A nanobody against a ComEA family protein from Holdemanella

The target is a ComEA family DNA-binding protein from Holdemanella, or possibly one domain of it.

Target sequence: MQVEIKGAIQNPGVYTLKRNSSISSLIQMSGGLLENSDTSRISFNYILQDKDVVVIPEKQEVKLISINSATLEELQTLPGIGPAIAQRIMEYRKSNTFQSLEQIQNVKGIGPAMFNKIKDKICL

Starting nanobody: QLQLVESGGGLVQAGGSMRLSCAASGSISGYVMGWHRQAPGKQRELVAAISDENIAYDDSVKGRFTISRDNTKNTVYLQMNSLKVEDTAVYYCARAGDGLLGSYYWGQGTQVTVSS

Modelled complex:
Amino acid sequence: MQVEIKGAIQNPGVYTLKRNSSISSLIQMSGGLLENSDTSRISFNYILQDKDVVVIPEKQEVKLISINSATLEELQTLPGIGPAIAQRIMEYRKSNTFQSLEQIQNVKGIGPAMFNKIKDKICL
Amino acid sequence: QLQLVESGGGLVQAGGSMRLSCAASGSISGYVMGWHRQAPGKQRELVAAISDENIAYDDSVKGRFTISRDNTKNTVYLQMNSLKVEDTAVYYCARAGDGLLGSYYWGQGTQVTVSS
């Protein structure tokens, strides 16, 4: 039985395995997972079929923008946040440390609609 | 603390044969064992792997190299036949760690040099 493994794995390639080998056996024979492997969609006990191709995804890095410490440029990566609003955020935090994400609405130009757009992309 | 010690490397002419041995300080039964190699300026690559049920070879060595193991002696072997200059590398013995994360115990390596 020939199967292929690709992606975030130590030794990607084509392997000849005994029939009824599991995906975990293939992972072991190919040297094991990388630290950045995303296994959330992998069924390790799945019994491989001839000519199967297994792709091990990488974990996605999620980068949140700190409203208390982000640079002017970083703030402008947020949807709807341009240079004027970003500068107001910078001015606000000179005198006020944000204690909650909702407090970003104290900045002129950031209302409830804007907050809903950015709330999952920011942190304190 | 598991230790792996390779032996059997050296200088050999193209077309020749060589047998590498890897002695483990602990049990290898139930683990995937492997031979990897690293040529100058290249990344380390898998040459052969062996589990209790499966054996795998890199395409470049199929039919020329044979991996085997003796669990009672905690030893893994690599028989290398029909050697080519491109087989020149440091050869490393490896034992897979527990679980599926790619964590290995590595030996120090043994140099294999194939001259034309």

Numbering is sequential along each chain. The site on the target comprises a short helix from Ser24 to Ser30, a strand around Tyr15 and neighbouring loops. The nanobody sets CDR2 beside the strand and CDR3 against the helix and the loop that follows it.

All structures and changes in binding described here are computed, not measured. Each round makes one or more swaps in the best nanobody so far, called the reference.

1. Ala96→Lys changes a CDR3 residue with no steady target contact. The variant is predicted to bind better and becomes the reference. The lysine hydrogen-bonds to target Gln28 and lies against Gly31, probably spanning a gap that alanine cannot. Binder Gly99 gains a backbone hydrogen bond to target Gln28, while binder Tyr104 moves its hydrogen bond from target Gly31 to Asn11.

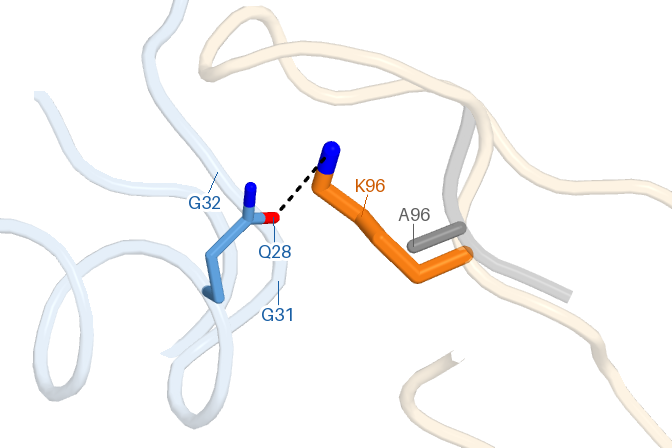
Ala96→Lys, with the old side chain gray, the new one orange and target Gln28, Gly31 and Gly32 blue. Dashes in these pictures mark polar contacts in a single prediction; the text goes by what most predictions agree on, which may be fewer bonds.

2. Val32→Ser/Ala49→Trp/Gly102→Tyr alters all three CDRs. The valine rests on target Gln28 and Met29, the alanine grazes Met29, and the glycine shares a backbone hydrogen bond with Leu33. With these swaps, predicted binding comes out far weaker than for the reference. No reliable pose emerges; crowding is plausible, but no single swap can be blamed.

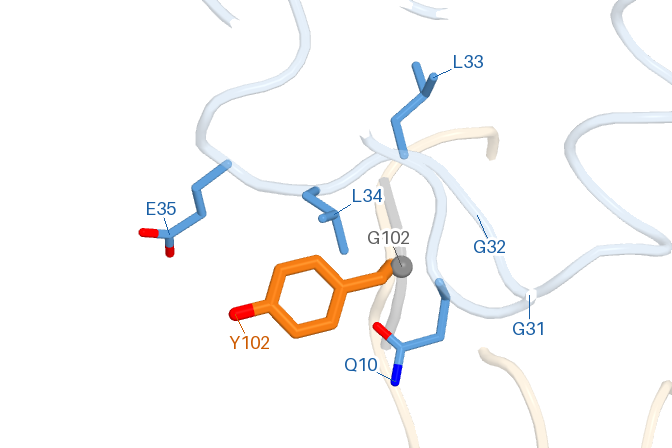
Gly102→Tyr beside target Gln10 and Gly31 to Glu35.

3. Lys96→Pro replaces the side chain that reaches target Gln28 and Gly31. The predicted change in binding is a large decrease, with no dependable placement of the nanobody. Proline cannot supply the lysine's hydrogen bond and may also distort the base of CDR3.

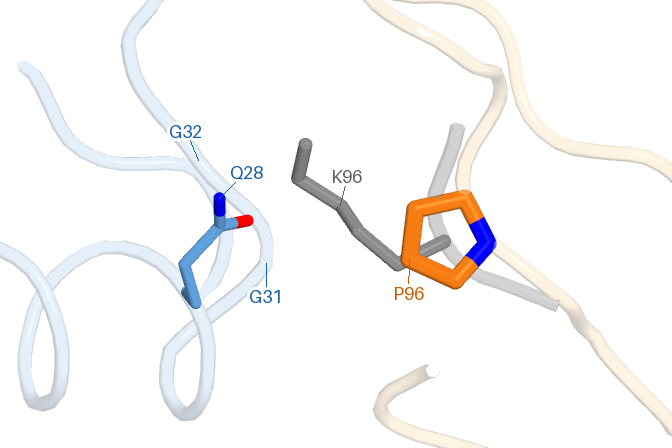
Lys96→Pro laid onto the reference pose, with target Gln28, Gly31 and Gly32.

4. Ala49→Ile/Leu101→Phe/Tyr104→Glu changes an alanine brushing target Met29, a leucine against Glu35, and a tyrosine meeting Asn11 and Gly31. The variant is predicted to bind far worse. Its pose is uncertain, so contacts cannot explain the loss.

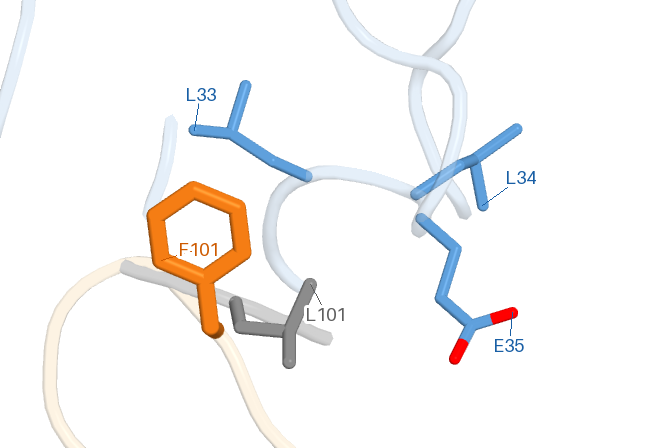
Leu101→Phe beside target Leu33, Leu34 and Glu35.

5. Leu101→Phe is now made alone, at the CDR3 position touching target Glu35. Predicted binding comes out stronger, and the swap joins Lys96 in the reference. The ring covers target Leu33 and Leu34 as well as Glu35, suggesting that a broad, flat side chain suits this loop. The loss in round 4 therefore probably involves one or both companion swaps.

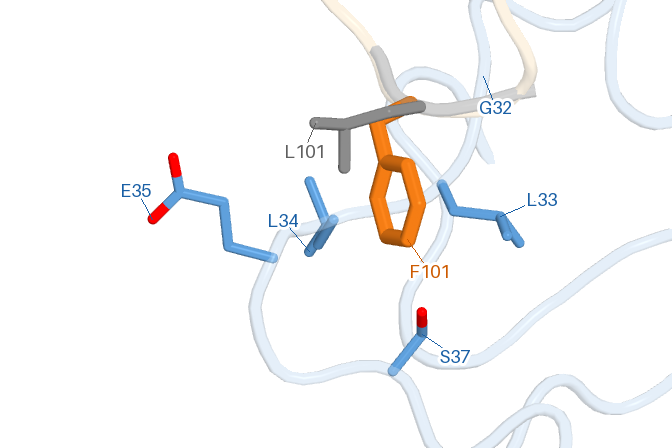
Leu101→Phe with target Gly32 to Glu35 and Ser37.

6. Ser51→Thr/Tyr57→His/Phe101→Tyr alters a serine against target Met29, a tyrosine paired by its backbone with Thr16, and the ring over Leu33 to Glu35. The computed effect is a large decrease in binding. The threonine only grazes target Met29, the histidine has no steady contact, and the new tyrosine keeps target Leu33 and Leu34 but not Glu35. Any of these losses could contribute.

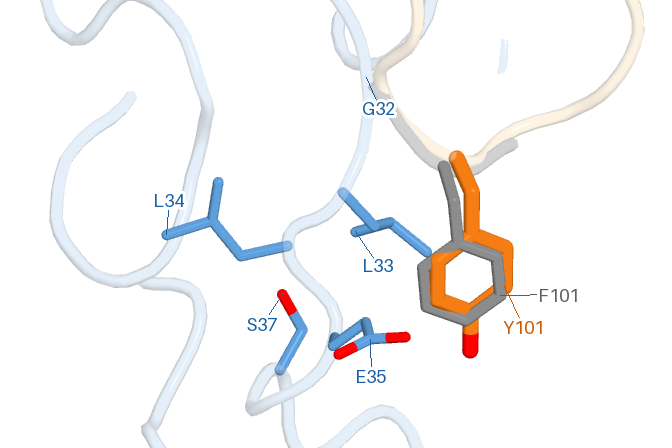
Phe101→Tyr with target Gly32 to Glu35 and Ser37.

7. Asn54→Ser shortens a CDR2 residue that hydrogen-bonds to target Ser21, Ser25 and the Lys18 backbone, and touches Met29. The variant is expected to bind far worse. Serine lies against target Leu17 and Met29 but makes none of those bonds. The amide, which both donates and accepts hydrogen bonds, seems matched to this polar patch.

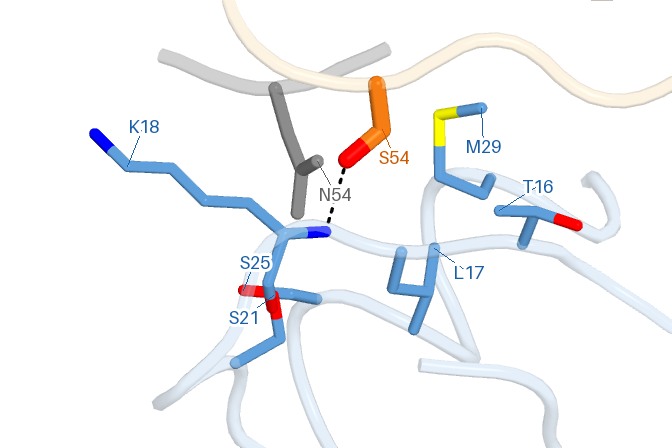
Asn54→Ser among target Leu17, Lys18, Ser21, Ser25 and Met29.

8. Ser51→Leu enlarges a CDR2 residue resting on target Met29. With this swap, modelled binding comes out far weaker. Leucine still touches the methionine, but binder Val32 and Ala49 no longer do. The added bulk probably displaces neighbours that share this contact.

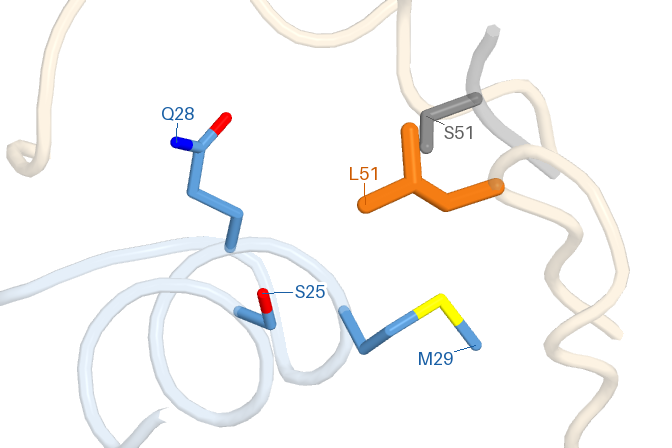
Ser51→Leu beside target Ser25, Gln28 and Met29.

9. Val32→Tyr places a ring where CDR1 meets target Gln28 and Met29. The predicted change is a large drop in binding. No reliable pose is found; the space against the helix may be too tight for tyrosine.

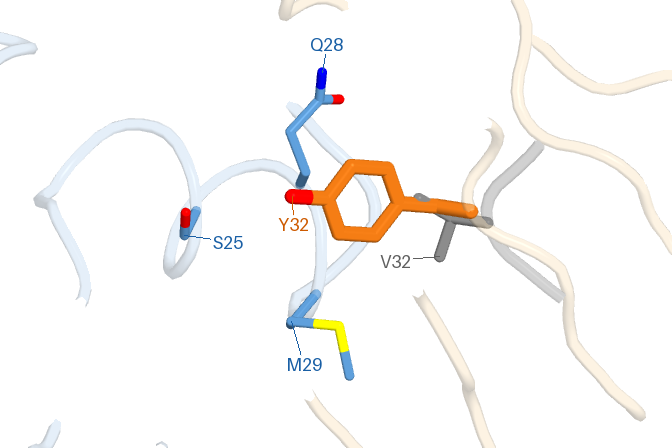
Val32→Tyr beside target Ser25, Gln28 and Met29.

10. Phe101→Val exchanges the ring over target Leu33, Leu34 and Glu35 for a short, branched group. The variant is predicted to bind worse. Valine only skims target Gly32, Leu33 and Glu35. Together with the leucine comparison, this suggests that the position needs reach and surface area beyond simple hydrophobicity.

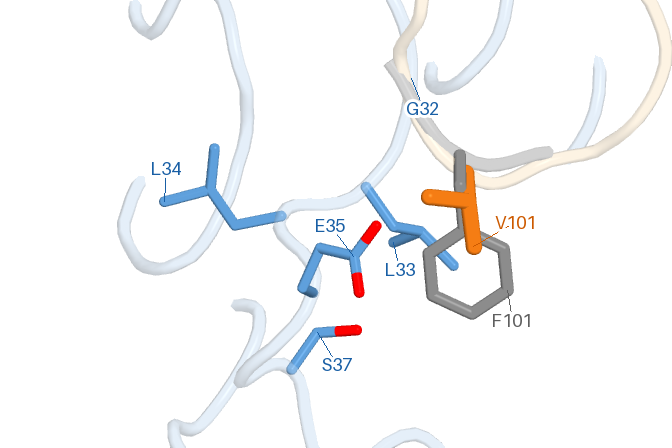
Phe101→Val with target Gly32 to Glu35 and Ser37.

11. Asn54→Tyr replaces the amide bonded to target Lys18, Ser21 and Ser25. Predicted binding comes out far weaker than for the reference, and the pose is unresolved. Since a smaller and a larger hydroxyl-bearing residue both fare poorly, asparagine's particular geometry probably matters.

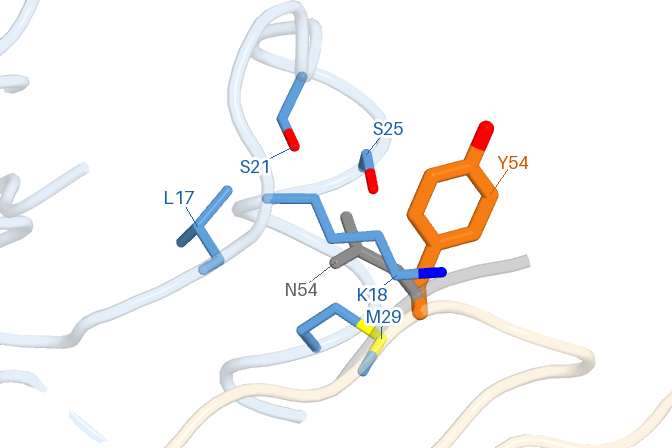
Asn54→Tyr laid onto the reference pose, near target Lys18, Ser21 and Ser25.

12. Ile55→Thr/Lys96→Phe/Ser103→Arg changes the lysine bonded to target Gln28 and two marginal residues: the isoleucine brushes target Thr16 to Lys18 and Met29, and the serine brushes Gly31. The computed change in binding is a large decrease, without a trustworthy pose. Losing the lysine is a plausible cause, though the swaps are not separated.

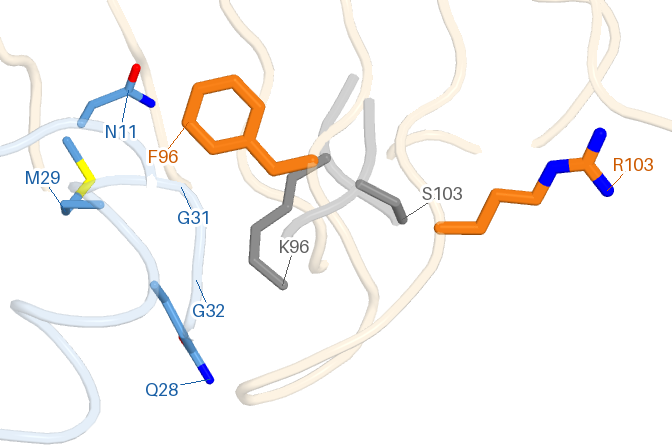
Lys96→Phe/Ser103→Arg near target Asn11, Gln28, Met29 and Gly31.

13. Leu100→Thr alters a CDR3 residue that lies against target Gln28 and Phe44 and pairs its backbone with Leu33. The variant is predicted to bind worse. The backbone bond survives, but the side-chain packing disappears. Threonine is probably too short and polar for the surface around target Phe44.

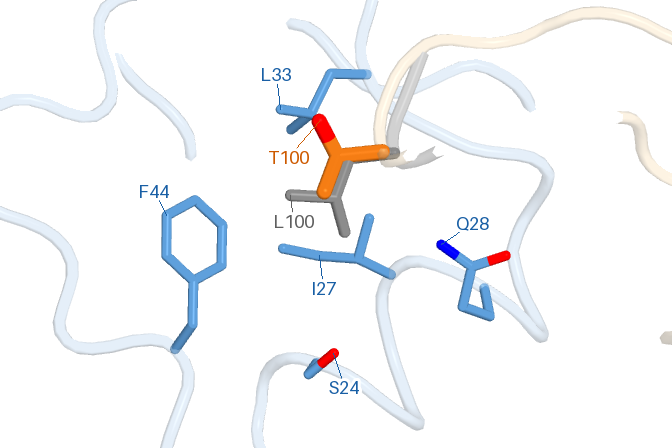
Leu100→Thr among target Ser24, Ile27, Gln28, Leu33 and Phe44.

14. Asp58→Leu replaces a charged CDR2 residue lying against target Tyr15. With this swap, computed binding comes out weaker. Leucine makes no steady target contact, and binder Ala49 loses its contact with target Met29. A nearby aromatic ring is apparently not enough to make this a hydrophobic position.

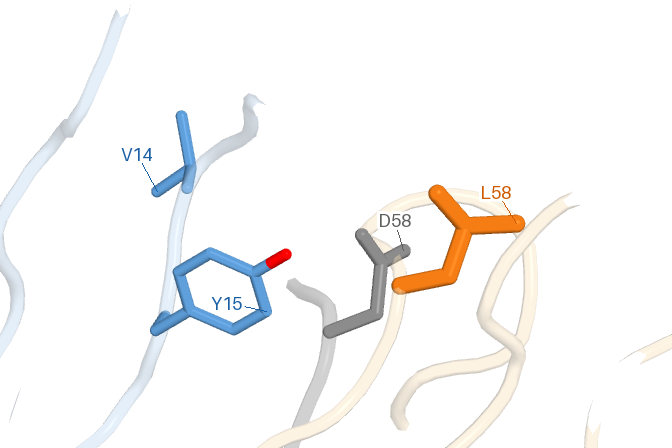
Asp58→Leu beside target Val14 and Tyr15.

15. Asn54→Val/Lys96→Gln/Phe101→Leu changes the residues facing, respectively, the target's Ser21 and Ser25 patch, its Gln28, and its Leu33 to Glu35 loop. The prediction is a large decrease in binding, with no settled pose. Each position has proved sensitive alone, so several losses may combine.

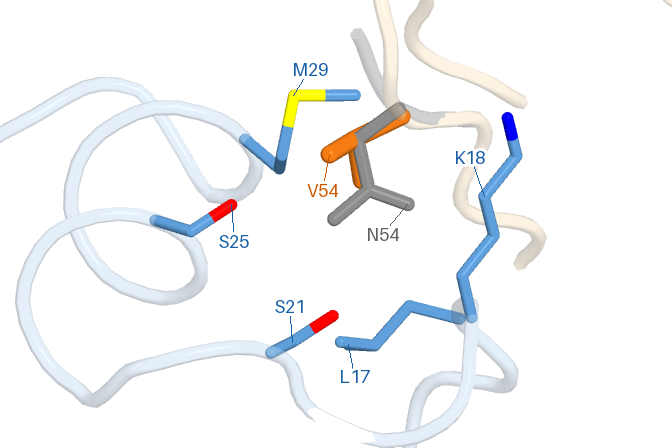
Asn54→Val laid onto the reference pose, near target Lys18, Ser21 and Ser25.

16. Ser29→Arg/Leu100→Trp/Phe101→Tyr changes a CDR1 serine without steady contact, the leucine on target Gln28 and Phe44, and the ring over target Leu33 to Glu35. The variant is predicted to bind better, and all three swaps enter the reference. Tryptophan spans target Ser24, Ile27, Gln28 and Phe44 and retains the backbone bond to Leu33. Tyrosine keeps the phenylalanine's partners, while arginine finds no steady one. The broad indole is a likely contributor, although this round does not isolate it.

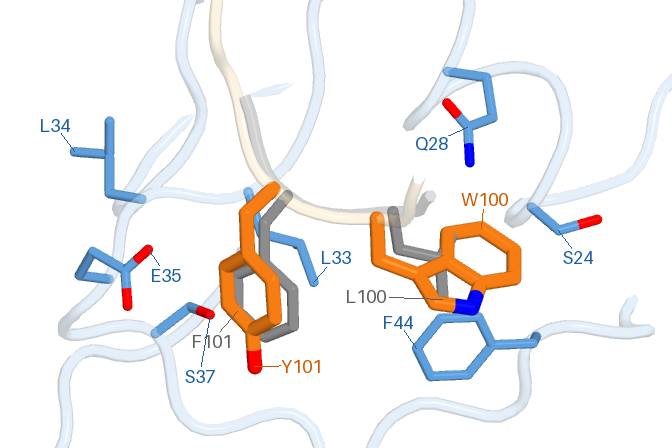
Leu100→Trp/Phe101→Tyr with target Ser24, Gln28, Leu33 to Glu35 and Phe44.

17. Lys96→Asn shortens the residue that bonds to target Gln28 and lies along Gln28 and Gly31. Predicted binding comes out far weaker than for the reference. Asparagine hydrogen-bonds to the target's Gln28 backbone but loses the packing. A polar group alone seems insufficient; lysine's length, and perhaps its charge, may be needed.

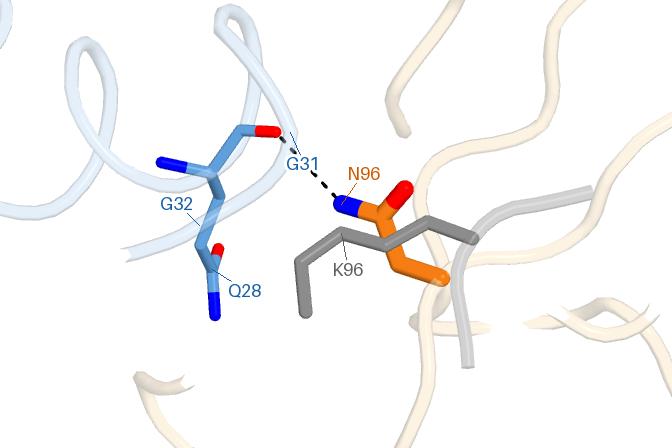
Lys96→Asn beside target Gln28, Gly31 and Gly32.

18. Ala56→Leu/Lys96→Trp/Tyr104→Asp alters an alanine on target Leu17 and Met29, the lysine on Gln28 and Gly31, and a tyrosine meeting Gln10 and Asn11. The modelled change in binding is a large decrease. No reliable pose remains to assign a cause, though the result agrees with the other replacements of binder Lys96.

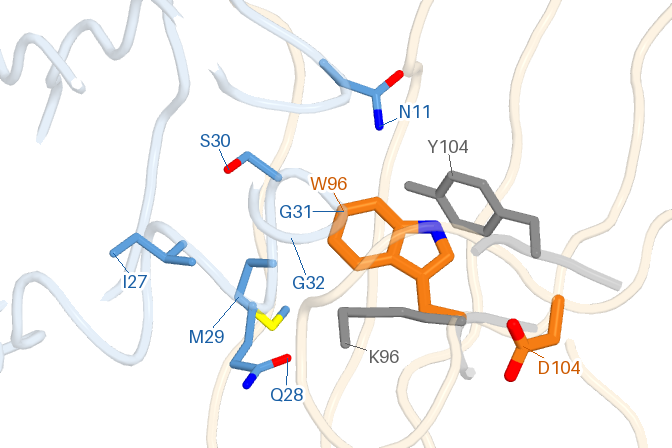
Lys96→Trp/Tyr104→Asp laid onto the reference pose, with target Asn11 and Ile27 to Gly32.

19. Trp100→Leu returns leucine to the position covering target Ser24, Ile27, Gln28 and Phe44. The variant is predicted to bind far worse. Leucine touches the same residues and keeps the backbone bond to target Leu33, while binder Ala56 loses target Leu17. The contacts explain little of so large a loss; the indole may simply fill the surface more completely. This single swap supports tryptophan as the main contributor in round 16.

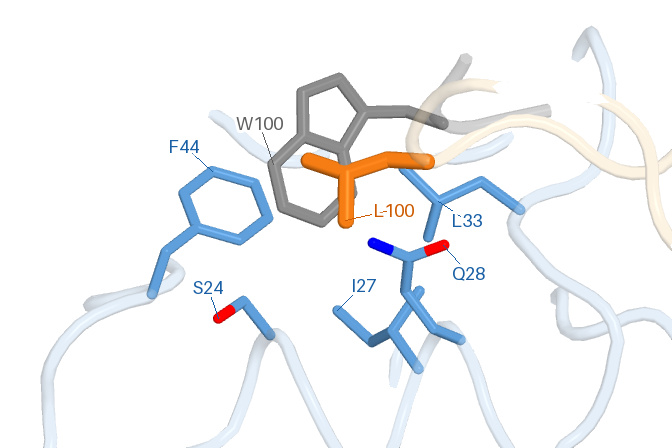
Trp100→Leu among target Ser24, Ile27, Gln28, Leu33 and Phe44.

The best design is that of round 16. It carries Ser29→Arg/Ala96→Lys/Leu100→Trp/Leu101→Tyr relative to the start and is predicted to bind far better, with a confidently modelled interface.

Final sequence: QLQLVESGGGLVQAGGSMRLSCAASGSIRGYVMGWHRQAPGKQRELVAAISDENIAYDDSVKGRFTISRDNTKNTVYLQMNSLKVEDTAVYYCARKGDGWYGSYYWGQGTQVTVSS

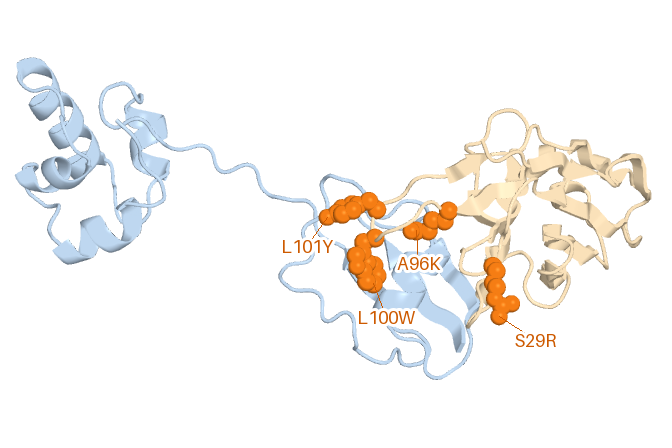
The final complex, with the target pale blue, the binder pale orange and side chains that differ from the start as orange spheres.

The predictions favor a CDR3 with lysine at 96, reaching target Gln28 and Gly31, and tryptophan at 100, covering the target's helix and Phe44. An aromatic ring at binder position 101 suits the target's Leu33 to Glu35 loop, although tyrosine has no demonstrated advantage over phenylalanine. Nor is a benefit shown for binder Arg29. Backbone hydrogen bonds from binder positions 100 and 102 to target Leu33 appear to hold CDR3 in place.

In and around CDR2, the predictions favor asparagine at 54 for the target's polar patch, aspartate over leucine at 58 beside target Tyr15, and compact residues at binder positions 32 and 51 around target Met29. They argue against adding bulk around that methionine, shrinking the side chains at binder positions 100 and 101, or replacing binder Asn54 or Lys96, even with another polar residue.